Client: My target is a DUF2188 domain-containing protein from Cupriavidus: MVGHNVHVVPAGDRWAVVADGGHGRETFRTQEEAVASGTEKARQREVDLFVHGRDGQTRARNSYGQDPHNIRGRPM
My starting antibody Fv is: VH: EVQLVESGGGLVQPGGSLRLSCAASGFTSSYYAAHWVRQAPGKGLEWVASIDPYNGKTYYADSVKGRFTISADTSKNTAYLQMNSLRAEDTAVYYCARASIIGGYSYIFYWGQGTLVTVSS VL: DIQMTQSPSSLSASVGDRVTITCRASQSIEDNLAWYQQKPGKAPKLLIYSADLLRSGVPSRFSGSRSGTDFTLTISSLQPEDFATYYCQQSDSSGGLTFGQGTKVEIK

Modelled complex:
């Protein structure tokens, strides 16, 4: 049940990136800053990024998920 | 504006059935969990049933398993709770709820106004 | 199953007081905790999610914190509109929700 995806969510008048169980999570003044940080985490972890509005609803889902075929191991 | 409106509550005898509806409007996303939460008069909140938005699985409190069924009709943006074999202890205000899933967990950003179910002889 | 033990069950306070409500989980739940406010005859309202994230539009006098399995809701300076019942909630791994039994905050 515990999700491994990355979420950009409101935190009062700031924005937070929720990526793991939560100590020391970074907050940002703008959603754009939080999205930039969340995108980098989602790319590194090869998971989805969910971006939430002030009302809690998901506004965007950006997928960086693993291809189940093993072609990513080939040298470029 | 986001709204959740419950309907279908009323007075029913023990052993009877009711079907509750929860009409939703103003939602722009399908990534929410649907819950039913009830509150007996003067008591706290008790979770009843859920639908997981990612896999469609349904979950029930032990007190209602086998008697209640949660379902949804996405074309009508409506969730339902079918309640069979009702008992006096099912008497409560029933809230429908929509939760955002954040980090794998439900947080209920939207509650309906509640509909009263009274189970009495 | 995870039990949520909320304390106190009730308290009396004056406008301007600092109020602290505690919810204890029977085992580790990470930051998996929400706080709701409910006034008589009304549906609950979400105040705080993920233990310490304030919902937009909720006054900054509300805050949440975690120490291990102990979670705290704090109202830094109680206002007349804050007299209500407060519930904590976690999400079960089985797909359900578990609420604390509630804390009623009454005027002194």
């Amino acid at each position: 049940m515990v999700g491994h995806n990355v979420h950009v969510v409101p935190a009062g008048d700031r924005w937070a990136v929720v990526a793991d169980g939560g100590h020391g999570r970074e907050t940002f003044r703008t959603q754009e800053e939080a999205v930039a940080s969340g995108t980098e985490k989602a790319r590194q972890r090869e998971v989805d990024l969910f971006v939430h509005g002030r009302d809690g609803q998901t506004r965007a889902r950006n997928s960086y998920g693993q291809d189940p075929h093993n072609i990513r191991g080939r040298p470029m | 504006e986001v709204q959740l409106v419950e309907s279908g509550g009323g007075l029913v005898q023990p052993g009877g059935s009711l079907r509750l509806s929860c009409a939703a409007s103003g939602f722009t996303s399908s990534y929410y969990a649907a819950h039913w939460v009830r509150q007996a008069p003067g008591k706290g909140l008790e979770w009843v049933a859920s639908i997981d938005p990612y896999n469609g699985k349904t979950y029930y409190a032990d007190s209602v398993k086998g008697r209640f069924t949660i379902s949804a009709d996405t074309s009508k943006n409506t969730a339902y709770l079918q309640m069979n074999s009702l008992r006096a202890e099912d008497t409560a205000v029933y809230y429908c709820a929509r939760a955002s899933i954040i980090g794998g967990y439900s947080y209920i950003f939207y509650w309906g106004q509640g509909t009263l179910v009274t189970v009495s002889s | 199953d995870i039990q949520m033990t909320q304390s106190p069950s009730s308290l009396s306070a004056s406008v301007g007081d600092r109020v602290t409500i505690t919810c204890r989980a029977s085992q580790s739940i990470e930051d998996n905790l929400a706080w709701y406010q409910q006034k008589p005859g009304k549906a609950p309202k979400l105040l705080i999610y993920s233990a310490d994230l304030l919902r937009s539009g909720v006054p900054s006098r509300f805050s949440g914190s975690r120490s291990g399995t102990d979670f705290t809701l704090t109202i830094s300076s109680l206002q007349p509109e804050d007299f209500a019942t407060y519930y904590c909630q976690q999400s079960d791994s089985s797909g359900g929700l578990t609420f604390g039994q509630g804390t009623k905050v009454e005027i002194k």
Where does it sit?

Consultant: The heavy chain (HC) meets target H7, V9, V18 and the stretch from D55 to R61. The light chain (LC) reaches target P10, G12, G21, G22 and R25. Binder residues always carry HC or LC, numbered sequentially along each chain; unprefixed residues are the target's. Every structure and outcome here is computed rather than measured.

Client: Judge the mutant with LC L54N and LC S93Y: does predicted binding drop?

Consultant: No, it climbs. LC N54 keeps the backbone hydrogen bond to G12 without leucine's packing, while LC Y93 reaches G73, where serine has no lasting contact. Either replacement could be responsible, and both enter the working design.

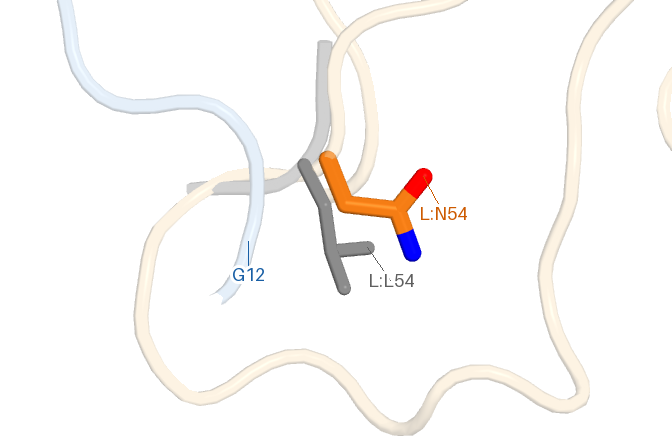
LC L54N beside target G12, with the old side chain gray, the new one orange and the target blue. Throughout, dashed lines are the polar contacts of just the one model drawn; only those that persist from model to model count as bonds in the text.

Client: If we swap in HC S100T and LC N54L, does the binder hold on any differently?

Consultant: Yes, its predicted hold is far weaker. Both positions keep their hydrogen bonds, to G56 and G12 respectively. Elsewhere, bonds form to T58, while others to R59 and G12 disappear. These contacts don't clearly explain so large a loss. Neither replacement stays.

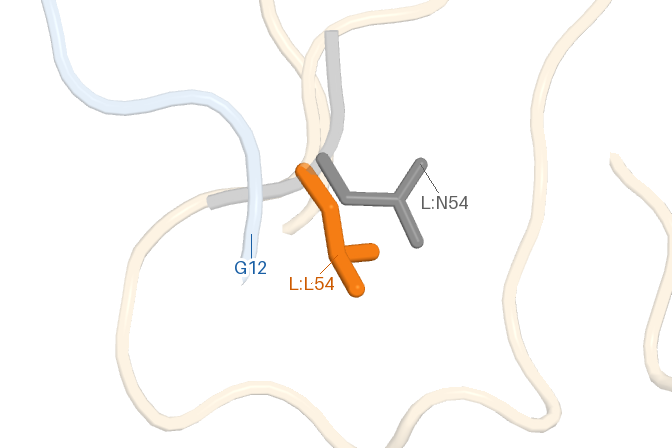
LC N54L beside target G12.

Client: Is binding enhanced by HC D52I, LC Y49I and LC S50E?

Consultant: No, it is predicted to be greatly diminished, with no reliable pose. LC Y49 lies against V9 and hydrogen-bonds to the P10 backbone. Isoleucine cannot make that bond, which may matter, though the other replacements also alter charge near R74 and R25.

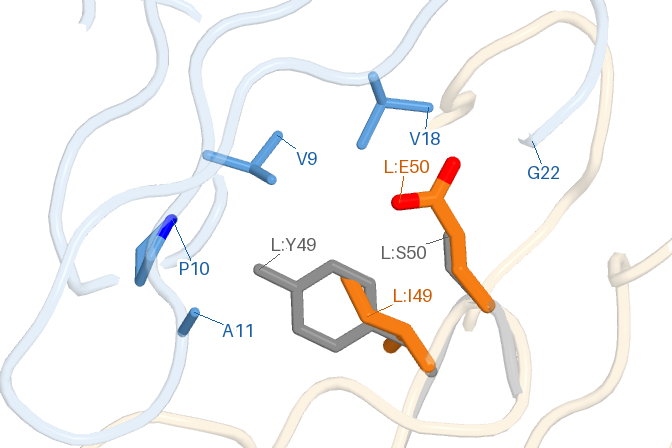
LC Y49I and LC S50E overlaid on the earlier pose, near target V9, P10 and G22.

Client: Take HC I102L, HC S106Q and LC G96Q: does binding drop?

Consultant: Yes, predicted binding drops sharply, and no convincing complex forms. HC I102 fits against H7, V9 and V18, and HC S106 hydrogen-bonds to R74. Leucine's different branching may fit poorly, or the two glutamines may crowd R74.

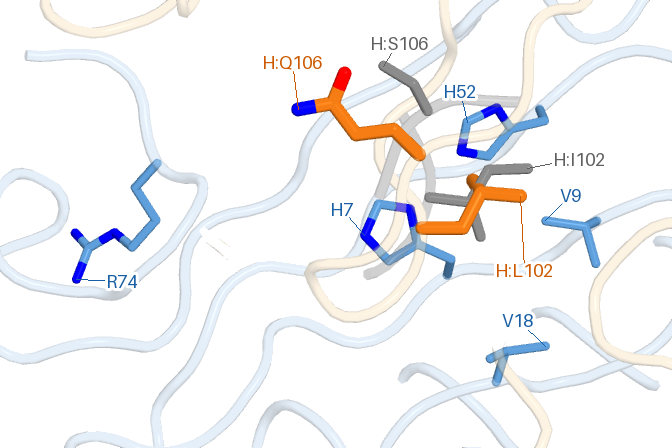
HC I102L and HC S106Q with target H7, V9, V18 and R74.

Client: With HC S29T and HC F109I, does the hold change?

Consultant: Yes, the modelled binder loses hold badly and finds no dependable placement. HC S29 only grazes the target, whereas HC F109 rests on D55 and G56. A flat ring may cover that loop better than branched isoleucine.

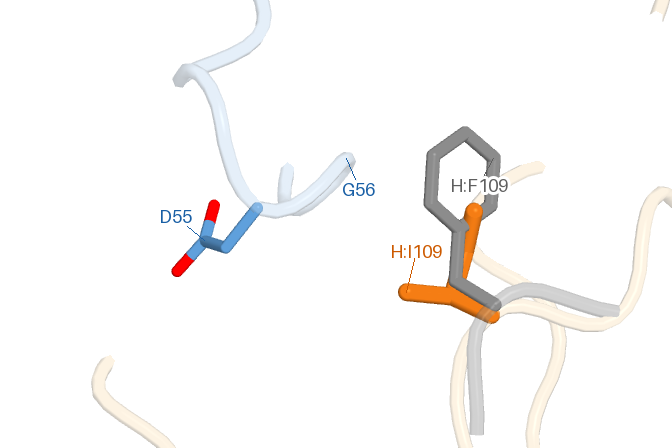
HC F109I overlaid on the earlier pose, beside target D55 and G56.

Client: Do HC Y31P, HC S100T and HC Y110F enhance binding?

Consultant: Yes, predicted binding is enhanced. HC P31 gives up tyrosine's packing on T58 and M76, while HC T100 keeps the bond to the G56 backbone. Lacking a hydroxyl, HC F110 leaves D55 and lies against G56 and Q57, and HC Y32 gains a bond to the T58 backbone. The loops may seat better together, but no single replacement can take credit. All three join the working design.

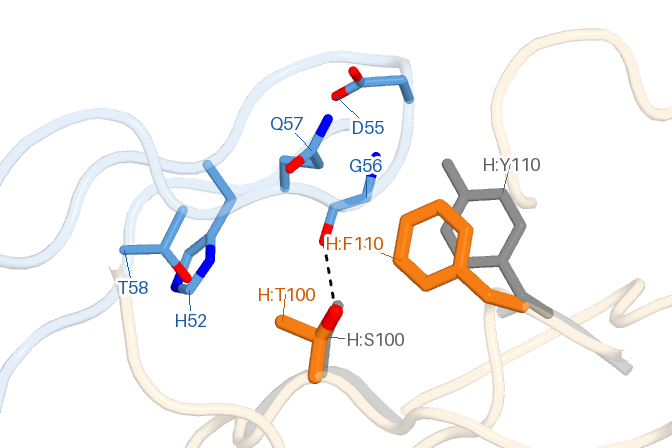
HC Y110F and HC S100T with target D55, G56 and Q57.

Client: Judge HC G103S, HC F110M and LC S56R: does binding fall?

Consultant: Yes, steeply in the prediction, leaving no trustworthy pose. The HC G103 backbone bonds to H7, where a side chain may not fit. Methionine also removes the ring against G56 and Q57, and LC R56 would put a positive charge beside R54.

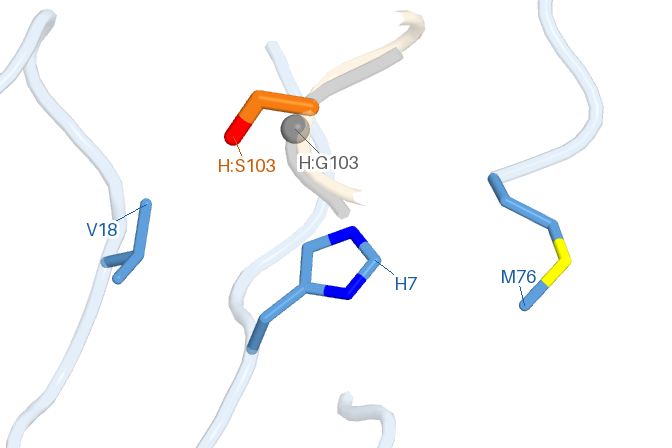
HC G103S overlaid on the earlier pose, near target H7, V18 and M76.

Client: If we revert with HC P31Y, LC N54L and LC Y93S, is the hold different?

Consultant: Yes, the predicted hold weakens. HC Y31 packs against T58 and R61, and LC L54 against G12, but LC S93 loses tyrosine's packing and hydrogen bond with R74. The regained packing apparently fails to compensate, so the working design stands.

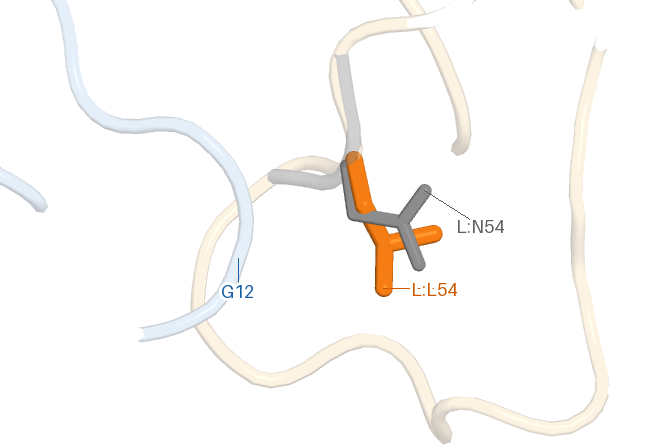
LC N54L next to target G12.

Client: Is binding improved by HC Y32F, LC D52E and LC L53I?

Consultant: No, computed binding is much diminished. HC F32 loses tyrosine's contacts with Q57 and T58, plausibly for want of the hydroxyl. LC E52 keeps the R25 salt bridge, and LC I53 trades A16 for A11. Even conservative replacements can be costly together.

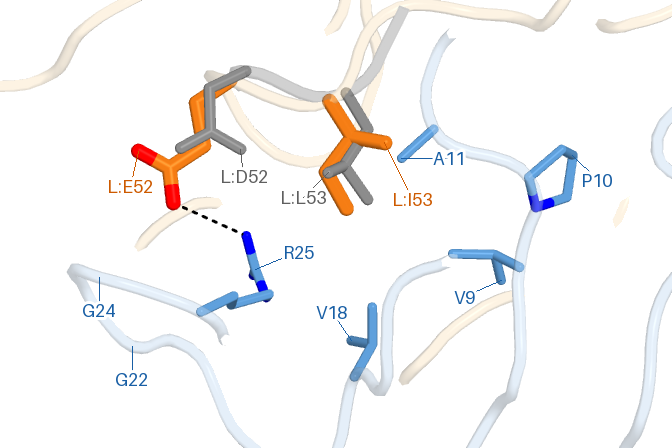
LC L53I and LC D52E with target A11 and R25.

Client: Consider HC S30R, LC D31N and LC Y93S: does binding drop?

Consultant: Yes, predicted binding drops, and the pose shifts. Neutral LC N31 still touches G21 and G22 but loses the R25 salt bridge, LC S93 lets go of R74, and HC R30 merely brushes R61. Their separate effects are unclear.

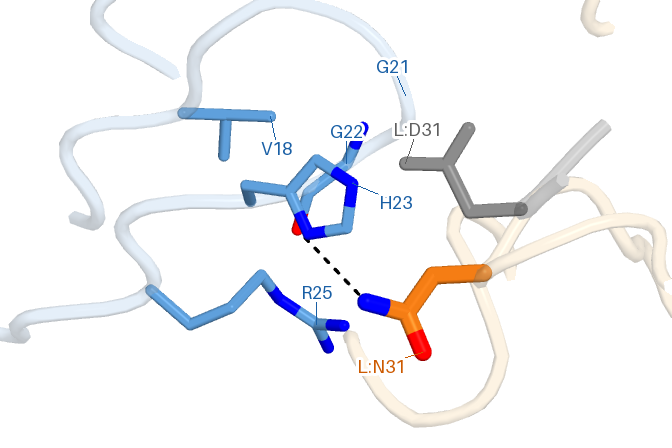
LC D31N with target G21, G22 and R25.

Client: If we swap in HC P31W and HC I101L, does the grip change?

Consultant: Yes, the expected grip is far weaker. HC W31 adds packing on T58, A60 and R61, while HC L101 loses M76 and only skims its neighbours. LC D31 also loses its bond to G22. Added contacts evidently need not mean a better fit.

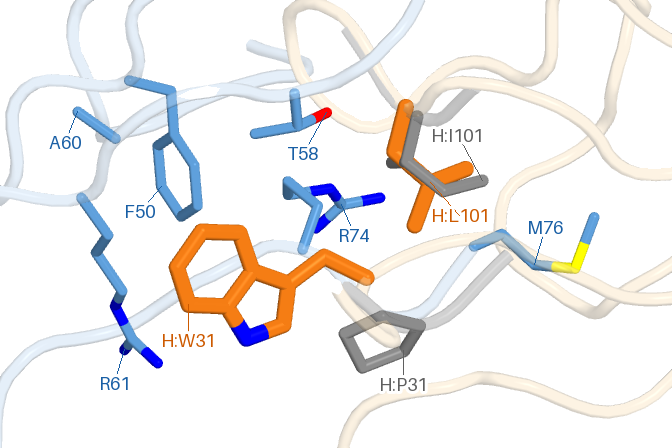
HC I101L and HC P31W with target T58, A60, R61 and M76.

Client: Is binding enhanced by HC T100Y and HC I102T?

Consultant: No, it is predicted to fall greatly, without a settled pose. Tyrosine may be too bulky where HC T100 bonds to G56, and HC T102 offers less hydrophobic surface to H7 and V9.

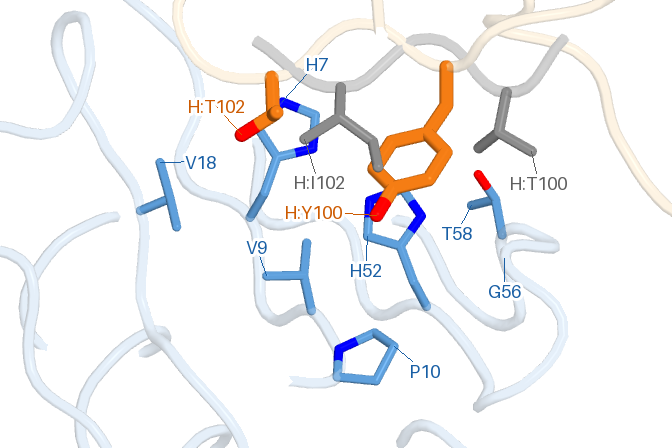
HC I102T and HC T100Y with target H7, V9 and G56.

Client: Judge HC T100N, HC I101S and LC L53S: does binding decline?

Consultant: Yes, modelled binding declines severely, and the placement becomes uncertain. The serines probably sacrifice the packing of HC I101 on M76 and LC L53 on A16 and R25, while asparagine may disturb the G56 bond.

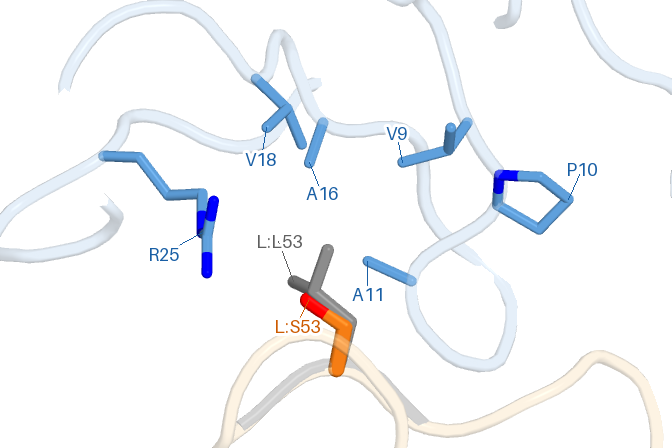
LC L53S overlaid on the earlier pose, near target A16 and R25.

Client: With HC T28Q, HC I101L and LC D31V, does it hold differently?

Consultant: Not really; the predicted hold is about the same, and the working design stays. HC Q28 keeps its backbone bond to Q57 and adds packing on R59. HC L101 loses M76, and LC V31 retains only G22 packing. The LC D31 salt bridge thus seems dispensable here, and tryptophan becomes the likelier culprit in the earlier HC I101L mutant.

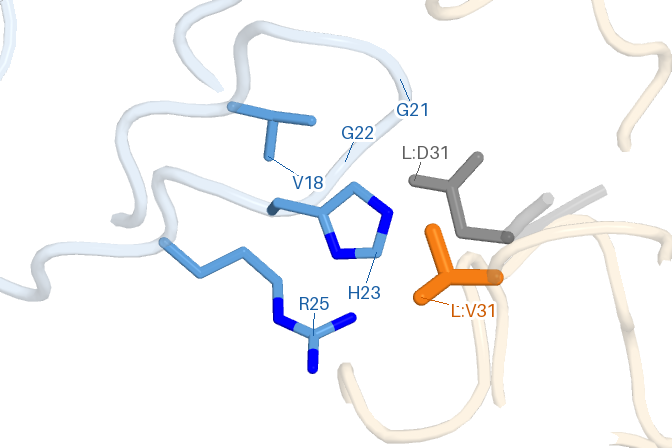
LC D31V with target G21, G22 and R25.

Client: Do HC G26L, HC T100R and LC L53I enhance binding?

Consultant: No, predicted binding is heavily diminished, with no credible pose. Arginine may crowd the G56 loop, though leucine could also distort the HC G26 backbone that bonds to Q57. LC L53I, beside A16 and R25, again accompanies a large loss.

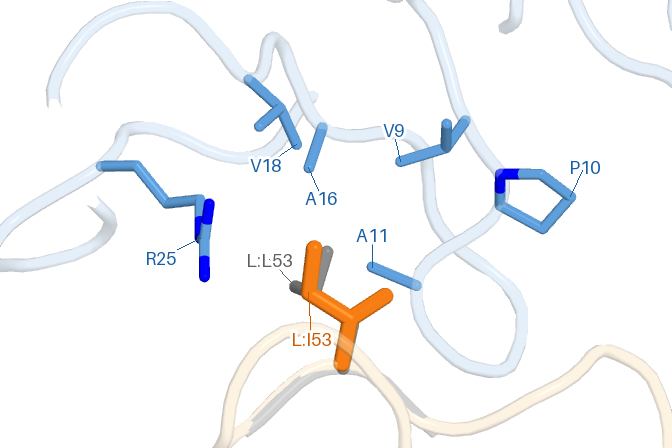
LC L53I overlaid on the earlier pose, near target A11, A16 and R25.

Client: Take HC G26Y, HC T100Q and LC D31L: does binding drop?

Consultant: Yes, computed binding plunges. HC Q100 keeps G56 and adds bonds to H52 and T58, but the pose shifts, and backbone bonds to Q57 and H7 vanish. HC Y26 and LC L31 hardly reach the target. The longer glutamine may gain its bonds by displacing the binder.

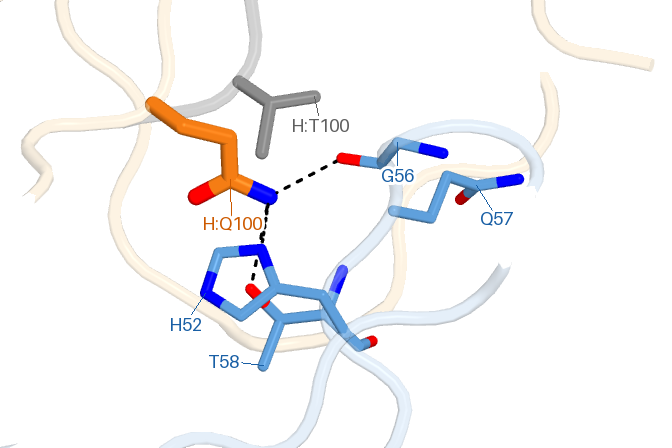
HC T100Q with target H52, G56 and T58.

Client: If we swap in HC Y54P, HC F109R and LC Y49L, does the hold change?

Consultant: Yes, the predicted hold is far poorer, and no clear pose emerges. The rings of HC F109 on G56 and LC Y49 on V9 both go, a plausible cause. HC Y54 has no stable contact, though proline could reshape its loop.

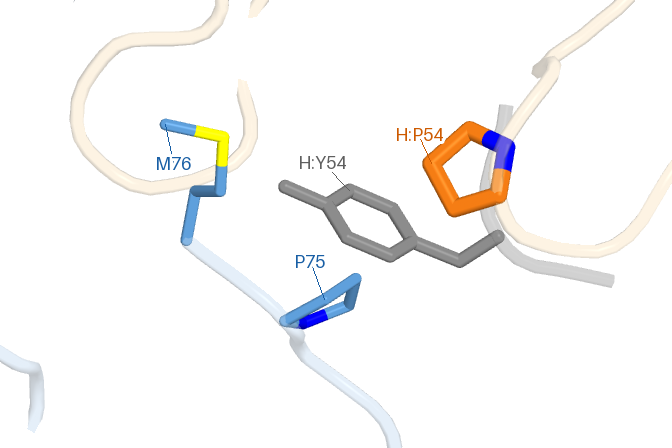
HC Y54P overlaid on the earlier pose, near target P75 and M76.

Client: Is binding enhanced by HC F27H, LC R55H and LC Y93L?

Consultant: No, it is predicted to be essentially unaltered. HC H27 bonds to Q57 and R59, LC H55 packs against D55, and LC L93 moves from R74 to M76. HC D52 gains a salt bridge to R74, but several bonds to Q57 and T58 disappear, perhaps cancelling the gains. None of these replacements is kept.

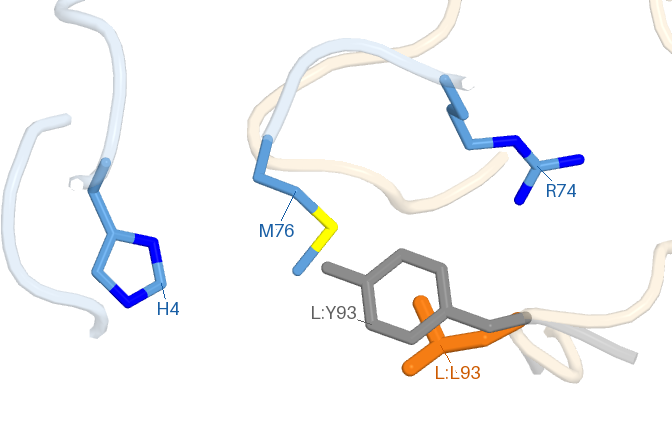
LC Y93L with target H4, R74 and M76.

Client: Which design comes out best overall?

Consultant: The one carrying HC Y31P, HC S100T, HC Y110F, LC L54N and LC S93Y. It is predicted to bind far better than the start, with moderate confidence in its interface: VH: EVQLVESGGGLVQPGGSLRLSCAASGFTSSPYAAHWVRQAPGKGLEWVASIDPYNGKTYYADSVKGRFTISADTSKNTAYLQMNSLRAEDTAVYYCARATIIGGYSYIFFWGQGTLVTVSS VL: DIQMTQSPSSLSASVGDRVTITCRASQSIEDNLAWYQQKPGKAPKLLIYSADLNRSGVPSRFSGSRSGTDFTLTISSLQPEDFATYYCQQSDYSGGLTFGQGTKVEIK

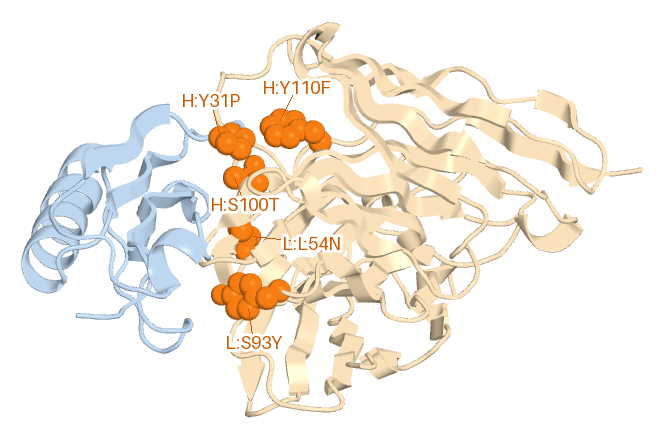
The final complex, target pale blue and binder pale orange, with side chains that differ from the start as orange spheres.

Client: What does this target want from a binder?

Consultant: The replacements come in groups, so individual preferences are inferences. Along G56 to T58, the predictions favor small, hydrogen-bonding HC T100, the rings of HC F109 and HC F110, and tyrosine at HC 32. Around H7 and V9, they favor hydrophobic HC I102, glycine at HC 103 and aromatic LC Y49. Leucine at LC 53 and acidic LC D52 suit R25, LC N54 suits G12, and LC 93 fares better with tyrosine or leucine than serine. They disfavor larger side chains at HC 100, tryptophan at HC 31, removing interface rings, and making hydrophobic contacts polar.